# Designing a minibinder for an arginine-rich site on a deazaflavin-dependent oxidoreductase

This site asks a binder to handle two kinds of chemistry at once. It offers a patch of aliphatic and aromatic side chains to cover, but it is also rich in arginines, with a few acidic residues mixed in. Covering the nonpolar surface risks taking water away from nearby polar groups, which is costly unless they get suitable partners in return.

The target is a deazaflavin-dependent oxidoreductase of the nitroreductase family, from Micrococcales, and the binder is a 76-residue miniprotein. All structures and binding effects described here are computational predictions, with no experimental measurements behind them.

Target sequence: MWNVCRSEIASIGVNNDVTTALHRSQLIDLTTTGRRSGLPRRIEIFLHDEDGVLFITGMPRRDRTRDWIHNITADPHVIVHLKQGIHADVPATARVITDPHEARPLIEAAARRWRRDDVDEMIAHSPLIVLTPATPPAA

Starting binder sequence: MDKDFIRYSKKVIRFAKRMGVSKVKIVEFIQDGNGGSLIAEFIYPDGKKSEMVLNGEYILFDRDTNKFIEYLEDEE

Structure prediction before any mutation:
């Protein structure tokens, strides 16, 4: 095993393959930092891609507290764990979306996937975060 | 032991019975403070298996295909 050649080629190929895989809508794990404990909290959730925008949303439940939203609000640094074909841990920054105009195209995409017709209710009451993957430093 | 684990398990088992599943094997429940994620294996009468997840949004997915299966909001 030739570490110099294999690692350089694997690093370029893995980054390219990981970037491609990241933009497939799929089940992932998401790790956030527990707001109270400071410990990692890992959940399974669906990652959406819409025209290159990576996002996570859910059902429009008005009476539901979501710890992962509170964790992200306190510390927006998360890890996206890809586990469908390619296994990779991708650091990312999460931004909570509250502007209905920014939310609409993302919520519409999720509603199409999940066969929902209550887009306005989802915009008003569903959680919505956009993920920006961190680029590893070149060194 | 947790009310959430019992609630999620009941939802999945009731749905599985309605779909003709012969056995539900609870694989794991991960508490996430806003509900959880229940991983279960559905075993059908012909021996075919599907691995499912019921997430904190009460959305059931097939974990092998990433396909949306059903909302389990009203299952008890």
């Amino acid at each position: 095993m030739w570490n110099v050649c294999r690692s350089e080629i694997a690093s370029i190929g893995v980054n390219n393959d990981v970037t491609t895989a990241l933009h497939r809508s799929q089940l992932i794990d998401l790790t956030t930092t527990g707001r109270r404990s400071g410990l990692p909290r890992r959940i399974e959730i669906f990652l959406h891609d819409e025209d290159g925008v990576l996002f996570i949303t859910g059902m429009p439940r008005r009476d539901r507290t979501r710890d992962w939203i509170h964790n992200i609000t306190a510390d927006p640094h998360v890890i996206v764990h890809l586990k469908q074909g390619i296994h990779a841990d991708v650091p990312a920054t999460a931004r909570v979306i509250t502007d209905p105009h920014e939310a609409r195209p993302l919520i519409e995409a999720a509603a199409r996937r999940w066969r929902r017709d209550d887009v306005d209710e989802m915009i008003a009451h569903s959680p919505l975060i956009v993920l920006t993957p961190a680029t590893p430093p070149a060194a | 032991m947790d009310k959430d684990f019992i609630r999620y398990s009941k939802k999945v088992i009731r749905f599985a019975k309605r779909m003709g599943v012969s056995k539900v094997k609870i694989v794991e429940f991960i508490q996430d403070g806003n509900g959880g994620s229940l991983i279960a294996e559905f075993i059908y009468p012909d021996g075919k298996k599907s691995e499912m997840v019921l997430n904190g949004e009460y959305i059931l997915f097939d974990r092998d295909t990433n396909k949306f299966i059903e909302y389990l909001e009203d299952e008890e």

In the starting model, binder residues Val53, Ile59, Phe61 and Phe68 project from strands and between them cover target Leu27, Phe46, Met59 and Trp114. Binder loops supply salt bridges, from Glu57 to target Arg66 and from Arg63 to target Glu44. Each variant makes one substitution in the current lead, meaning the best design so far, and is compared with it.

## The loop facing target Thr65 and Asp67

Changing binder Asn34 to Asp is predicted to be advantageous. The asparagine rests against target Asp67, whereas the aspartate lies against target Thr65. No salt bridge appears at this position, so the contacts alone do not explain the gain, although a negative charge may suit a stretch of the target that includes Arg64 and Arg66. This variant becomes the current lead.

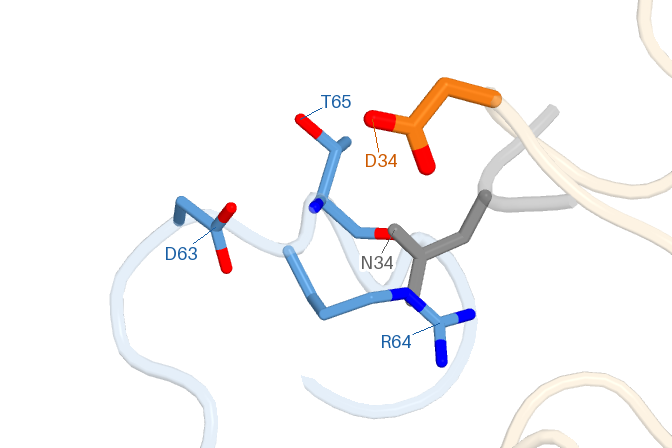
Binder Asn34 to Asp near target Asp63, Arg64 and Thr65, with the old binder laid onto the new pose; the old side chain is gray, the new one orange and the target residues blue. Dashes in these pictures mark polar contacts in a single prediction; the discussion ignores those that don't recur across predictions.

## The strands over target Leu27 and Trp114

Binder Asn66 to Tyr, on strand 5, is predicted to bind far worse. The asparagine lies against target Gln26 and Gln84 and forms hydrogen bonds with Gln84 and the backbone of target Leu27. With tyrosine, the binder cannot be placed reliably, so there are no new contacts to inspect. A large ring probably cannot reproduce the close polar fit of a small amide.

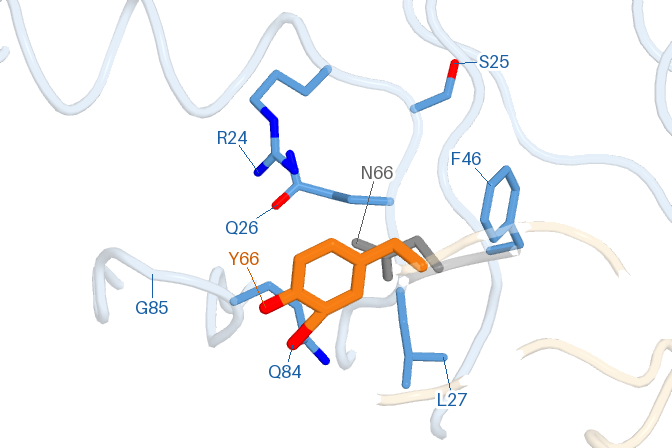
Binder Asn66 to Tyr, shown with target residues including Gln26, Leu27 and Gln84.

On the same strand, binder Phe68 to Asn makes the modelled interaction much weaker. Phenylalanine sits against target Trp114 and Arg115, and the asparagine variant has no dependable binding pose. An aromatic ring offers a broad face to both an indole and an arginine side chain, and the likely problem is that a short polar group cannot supply that surface.

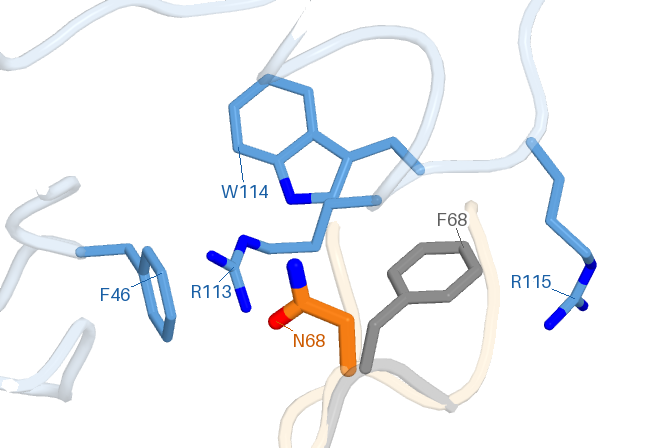
Binder Phe68 to Asn beside target Phe46, Arg113, Trp114 and Arg115, with the variant laid onto the earlier design's pose.

Binder Phe61 to Gly, on strand 4, is expected to hurt badly. The ring touches target Leu27, Phe46 and Trp114, spanning the nonpolar patch, and without it the prediction settles on no convincing complex. Glycine removes all of that side-chain packing, and its flexibility may also loosen the strand.

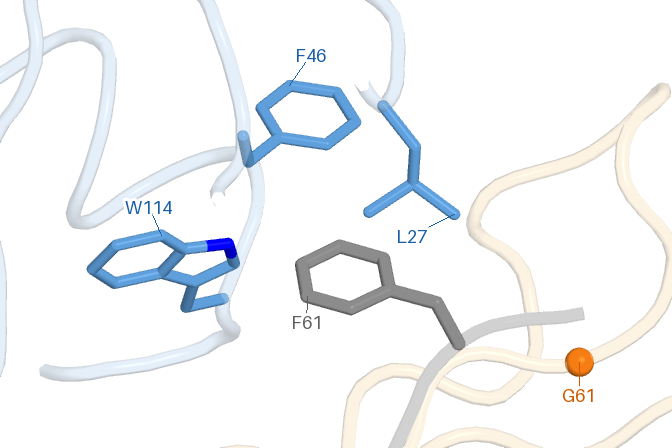
Binder Phe61 to Gly, overlaid on the earlier design's pose, with target Leu27, Phe46 and Trp114.

Changing binder Ile39 to Gln, on strand 2, is predicted to be highly damaging. Isoleucine only grazes target Glu44, yet the glutamine variant cannot be positioned with any confidence. So slight a contact does not account for the result. One possibility is that isoleucine, which is hydrophobic and favors strands, supports the binder's own fold.

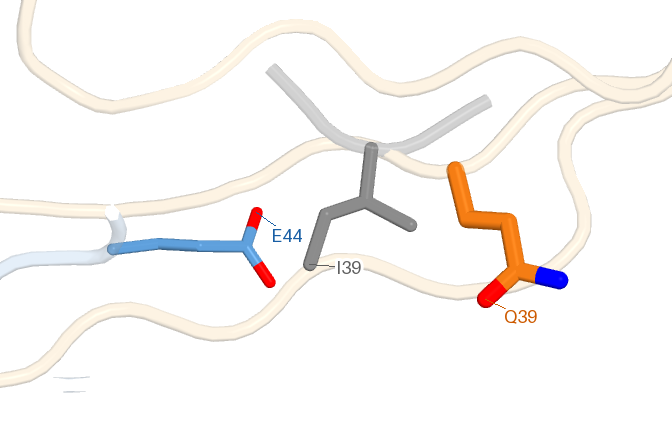
Binder Ile39 to Gln, with target Glu44.

Binder Val53 to Trp, on strand 3, is far inferior by the score. Valine fits against target Leu27 and Glu44, while tryptophan leaves the binding arrangement uncertain. Both side chains are largely hydrophobic, so size is the more plausible cause: an indole may not fit where the compact valine does.

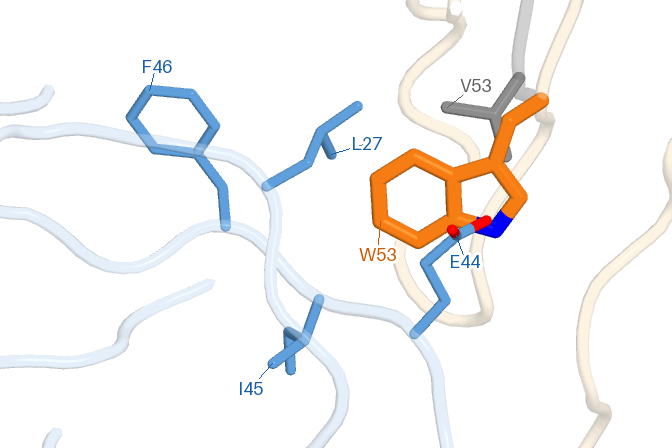
Binder Val53 to Trp among target Leu27, Glu44, Ile45 and Phe46.

With binder Ile69 to Ser, on strand 5, the modelled interaction gets much weaker. The isoleucine makes only marginal contact with target Arg115, and the serine variant yields no trustworthy pose. Direct contacts again say little about why. Serine may be poorer at holding the strand that presents binder Asn66 and Phe68.

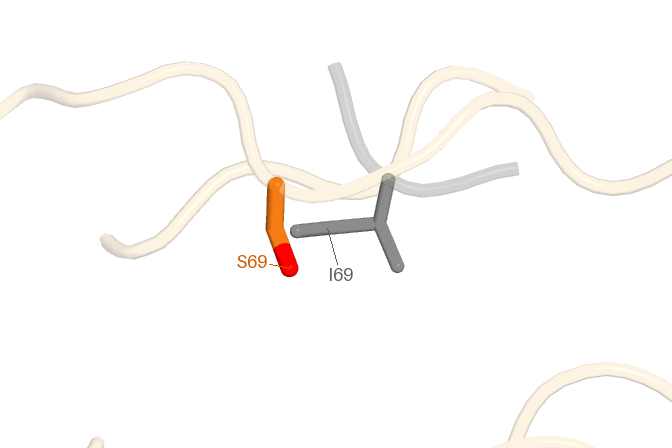
Binder Ile69 to Ser, with no target residue close enough to be drawn.

Back on strand 4, binder Phe61 to Asn is predicted to bind far worse. The ring that meets target Leu27, Phe46 and Trp114 gives way to a small amide, and no reliable complex emerges. Asparagine is less flexible than glycine, so the two results together suggest that the missing ring is the main trouble.

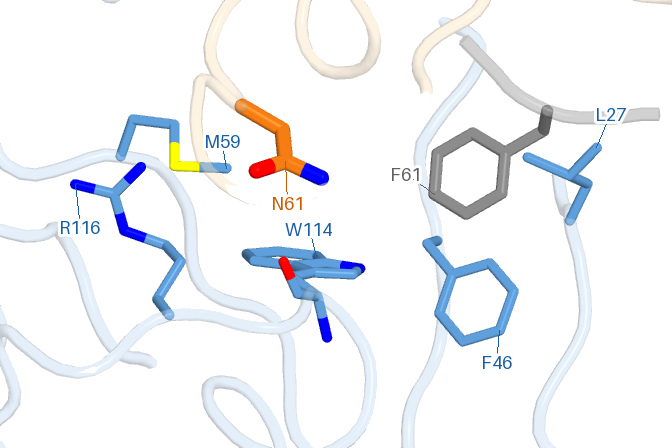
Binder Phe61 to Asn, laid onto the earlier design's pose, near target Leu27, Phe46, Met59 and Trp114.

Binder Asn66 to Leu is expected to hurt severely. Leucine is close to asparagine in size and branching, but its side chain cannot form the hydrogen bonds to target Gln84 and the Leu27 backbone. The variant's placement on the target is unresolved. Since little bulk is added, this points to a need for the amide's polarity.

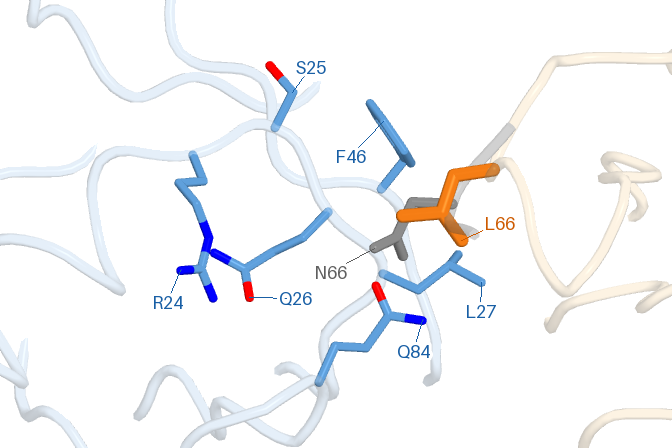
Binder Asn66 to Leu, with nearby target residues including Gln26, Leu27 and Gln84.

## The loops facing target Glu44 and Arg66

Binder Arg63 to His, in the loop between strands 4 and 5, is predicted to be very damaging. Arginine lies along target Leu27, forms a salt bridge with target Glu44 and uses its backbone to hydrogen-bond to target Gln84. The histidine variant has no well-defined pose. Being shorter and mostly neutral, histidine is unlikely to maintain the salt bridge.

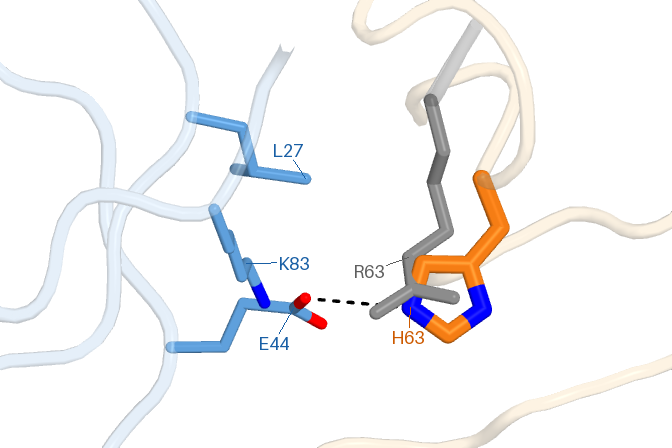
Binder Arg63 to His beside target Leu27, Glu44 and Lys83.

Changing binder Arg63 to Gln gives a variant that is far inferior by the score. Glutamine removes a positive charge close to target Lys83, which could relieve some repulsion, but it also gives up the ion pair with target Glu44. Again the binder finds no dependable position. Arginine's reach and charge appear to be worth more than the cost of the neighboring lysine.

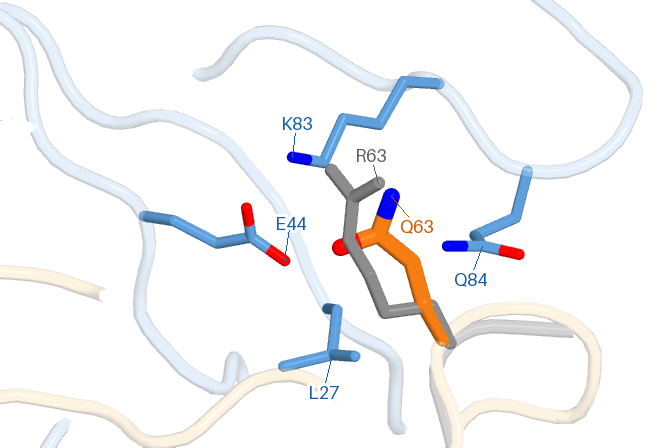
Binder Arg63 to Gln, overlaid on the earlier design's pose, with target Leu27, Glu44, Lys83 and Gln84.

Binder Glu57 to Asp, in the loop before strand 4, is predicted to bind better. Both acids touch target Gly58, hydrogen-bond to the backbone of target Met59 and pair with target Arg66. Aspartate loses the salt bridge that glutamate makes with target Arg64, but adds packing against Met59.

Elsewhere, binder Tyr71 gains contact with target Arg116 and a hydrogen bond to the backbone of target Trp114, while binder Glu73 pairs with target Arg61. The shorter acid may let this side of the binder seat more comfortably. Asp57 joins Asp34 in the current lead.

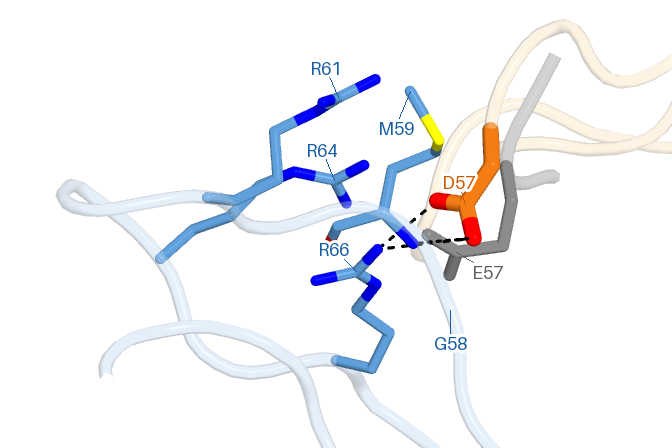
Binder Glu57 to Asp near target Gly58, Met59, Arg61, Arg64 and Arg66.

Binder Asp34 to Ala makes the modelled interaction much weaker. In the current lead, this aspartate sits near the like charge of target Asp67. Alanine removes that repulsion and hydrogen-bonds to Asp67 through its backbone, which looks attractive locally.

However, binder Asp57 loses contact with target Gly58, and the salt bridges from binder Glu70 to target Arg115 and from binder Glu73 to target Arg61 disappear. Since aspartate outranks both asparagine and alanine here, its charge may help orient the binder on this basic surface. Asp34 stays.

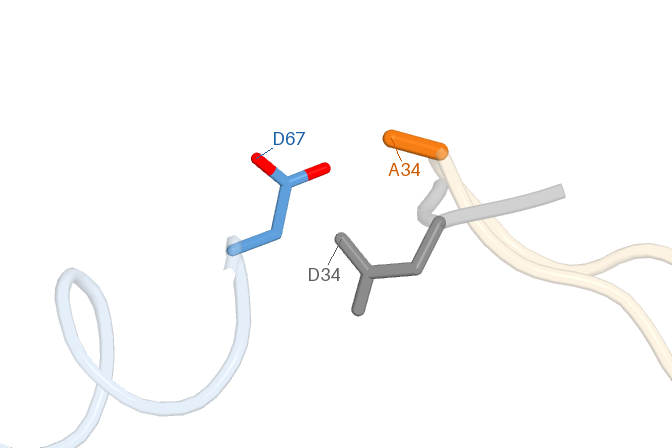
Binder Asp34 to Ala beside target Asp67, with the old binder laid onto the new pose.

## Polar groups around the nonpolar patch

Binder Asn66 to Met is predicted to be strongly damaging. In the current lead, asparagine touches target Gln26 and hydrogen-bonds to the backbone of target Leu27. Methionine nestles against target Gln26, Leu27 and Gln84, but the hydrogen bond is gone. Added packing apparently cannot replace that bond, a reading that also fits the tyrosine and leucine variants.

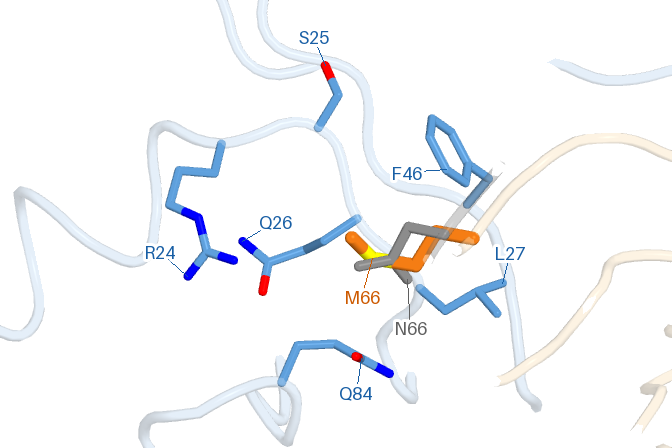
Binder Asn66 to Met among target residues including Gln26, Leu27, Phe46 and Gln84.

Binder Phe61 to Tyr is expected to help. The ring still lies against target Leu27 and Phe46, while the contact with target Trp114 changes from packing to a hydrogen bond, presumably between the hydroxyl and the indole NH. Unlike glycine and asparagine, tyrosine preserves the aromatic surface, and adding a polar partner to it is a plausible source of the gain.

Other contacts shift too. Binder Asp32 pairs with target Arg41, binder Asn66 touches target Gln84, and binder Phe68 reaches target Arg113. Binder Tyr71 loses its hydrogen bond to the target Trp114 backbone and its contact with target Arg116. Tyr61 is carried forward.

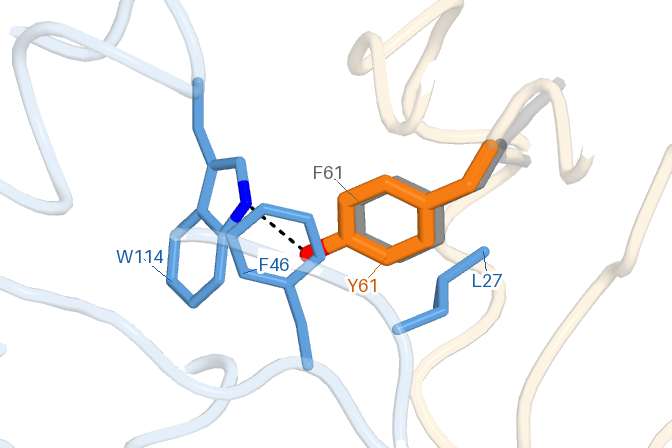
Binder Phe61 to Tyr with target Leu27, Phe46 and Trp114.

## The loop facing target Arg41

Changing binder Asp32 to Glu gives a variant that is superior by the score. Aspartate already pairs with target Arg41 and touches target Ile43. Glutamate keeps both interactions and also lies against Arg41, while the backbone of binder Asp34 gains a hydrogen bond to target Asp67. The extra methylene seems to give the reach needed for packing as well as charge pairing. This variant becomes the current lead.

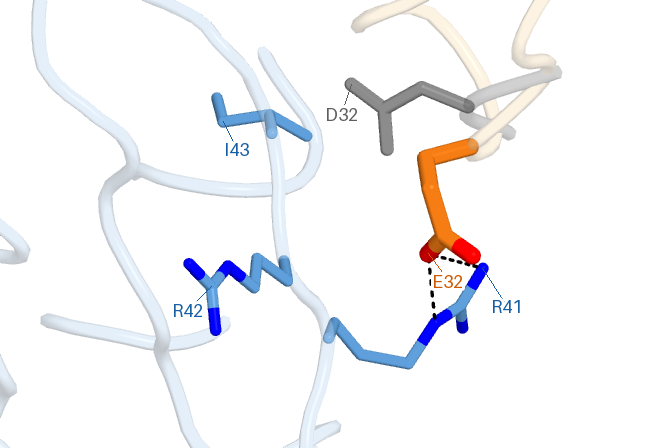
Binder Asp32 to Glu near target Arg41, Arg42 and Ile43.

Next door, binder Gly33 to Asp is predicted to bind worse. Glycine only brushes target Arg41 and Asp67. The aspartate forms a salt bridge with Arg41, presses against Asp67 and makes a backbone hydrogen bond to it, but this brings two negative charges together.

Meanwhile, binder Glu32 loses its own salt bridge with target Arg41, and binder Asp34 loses its packing against target Arg66 and its hydrogen bond to the target Asp67 backbone. The new acid probably competes for a partner that is already engaged, and the loop may also need glycine's flexibility. Gly33 stays.

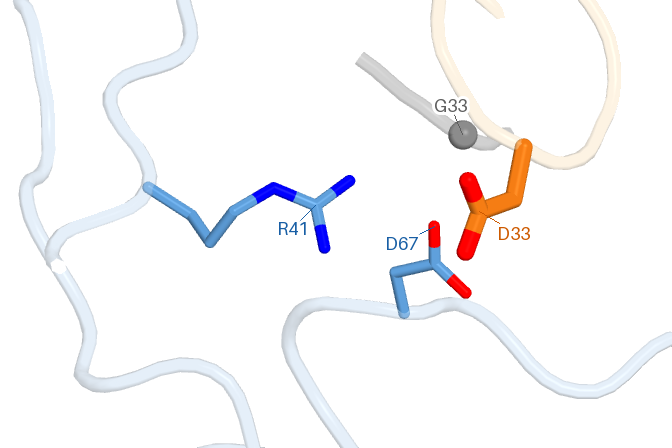
Binder Gly33 to Asp with target Arg41 and Asp67.

## The interface as a whole

The best design overall carries Asn34 to Asp, Glu57 to Asp, Phe61 to Tyr and Asp32 to Glu. It is predicted to bind far better than the starting design, and its interface is modelled with confidence.

Final binder sequence: MDKDFIRYSKKVIRFAKRMGVSKVKIVEFIQEGDGGSLIAEFIYPDGKKSEMVLNGDYILYDRDTNKFIEYLEDEE

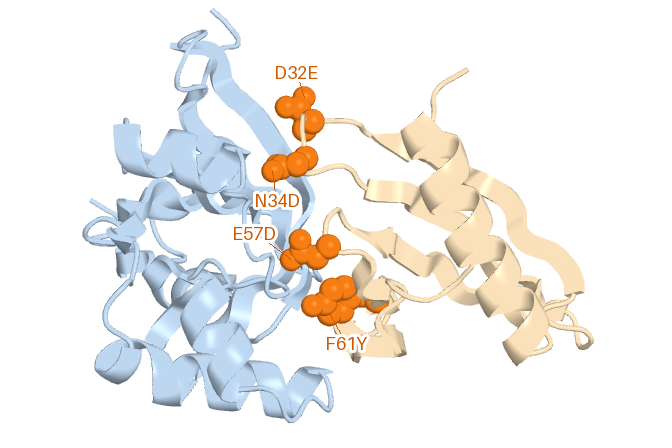
The whole final complex, with the target pale blue, the binder pale orange and the side chains that differ from the start as orange spheres.

Over the nonpolar patch, the predictions favor aromatic rings at binder positions 61 and 68. Tyrosine at 61 covers target Leu27 and Phe46 and hydrogen-bonds to Trp114, while phenylalanine at 68 meets target Arg113, Trp114 and Arg115. Beside them, the models prefer a compact valine at binder position 53, an asparagine at 66 to bond with the target Leu27 backbone, and an arginine at 63 to pair with target Glu44. Binder Ile59 also covers target Met59 and Trp114, though no variant tests it.

Toward the target's arginines, the predictions favor acids of a suitable length. These are binder Glu32 for target Arg41, binder Asp57 for target Arg66 and the Met59 backbone, and binder Asp34, which pairs with target Arg64 in the final model.

They disfavor replacing the binder's rings at 61 and 68 with small residues, placing a bulky ring at 53, trading the amide at 66 for hydrophobic surface, neutralizing 34 or 63, and crowding another acid into 33. They also favor keeping binder Ile39 and Ile69, where polar replacements are predicted to be very costly even though neither side chain makes much contact with the target.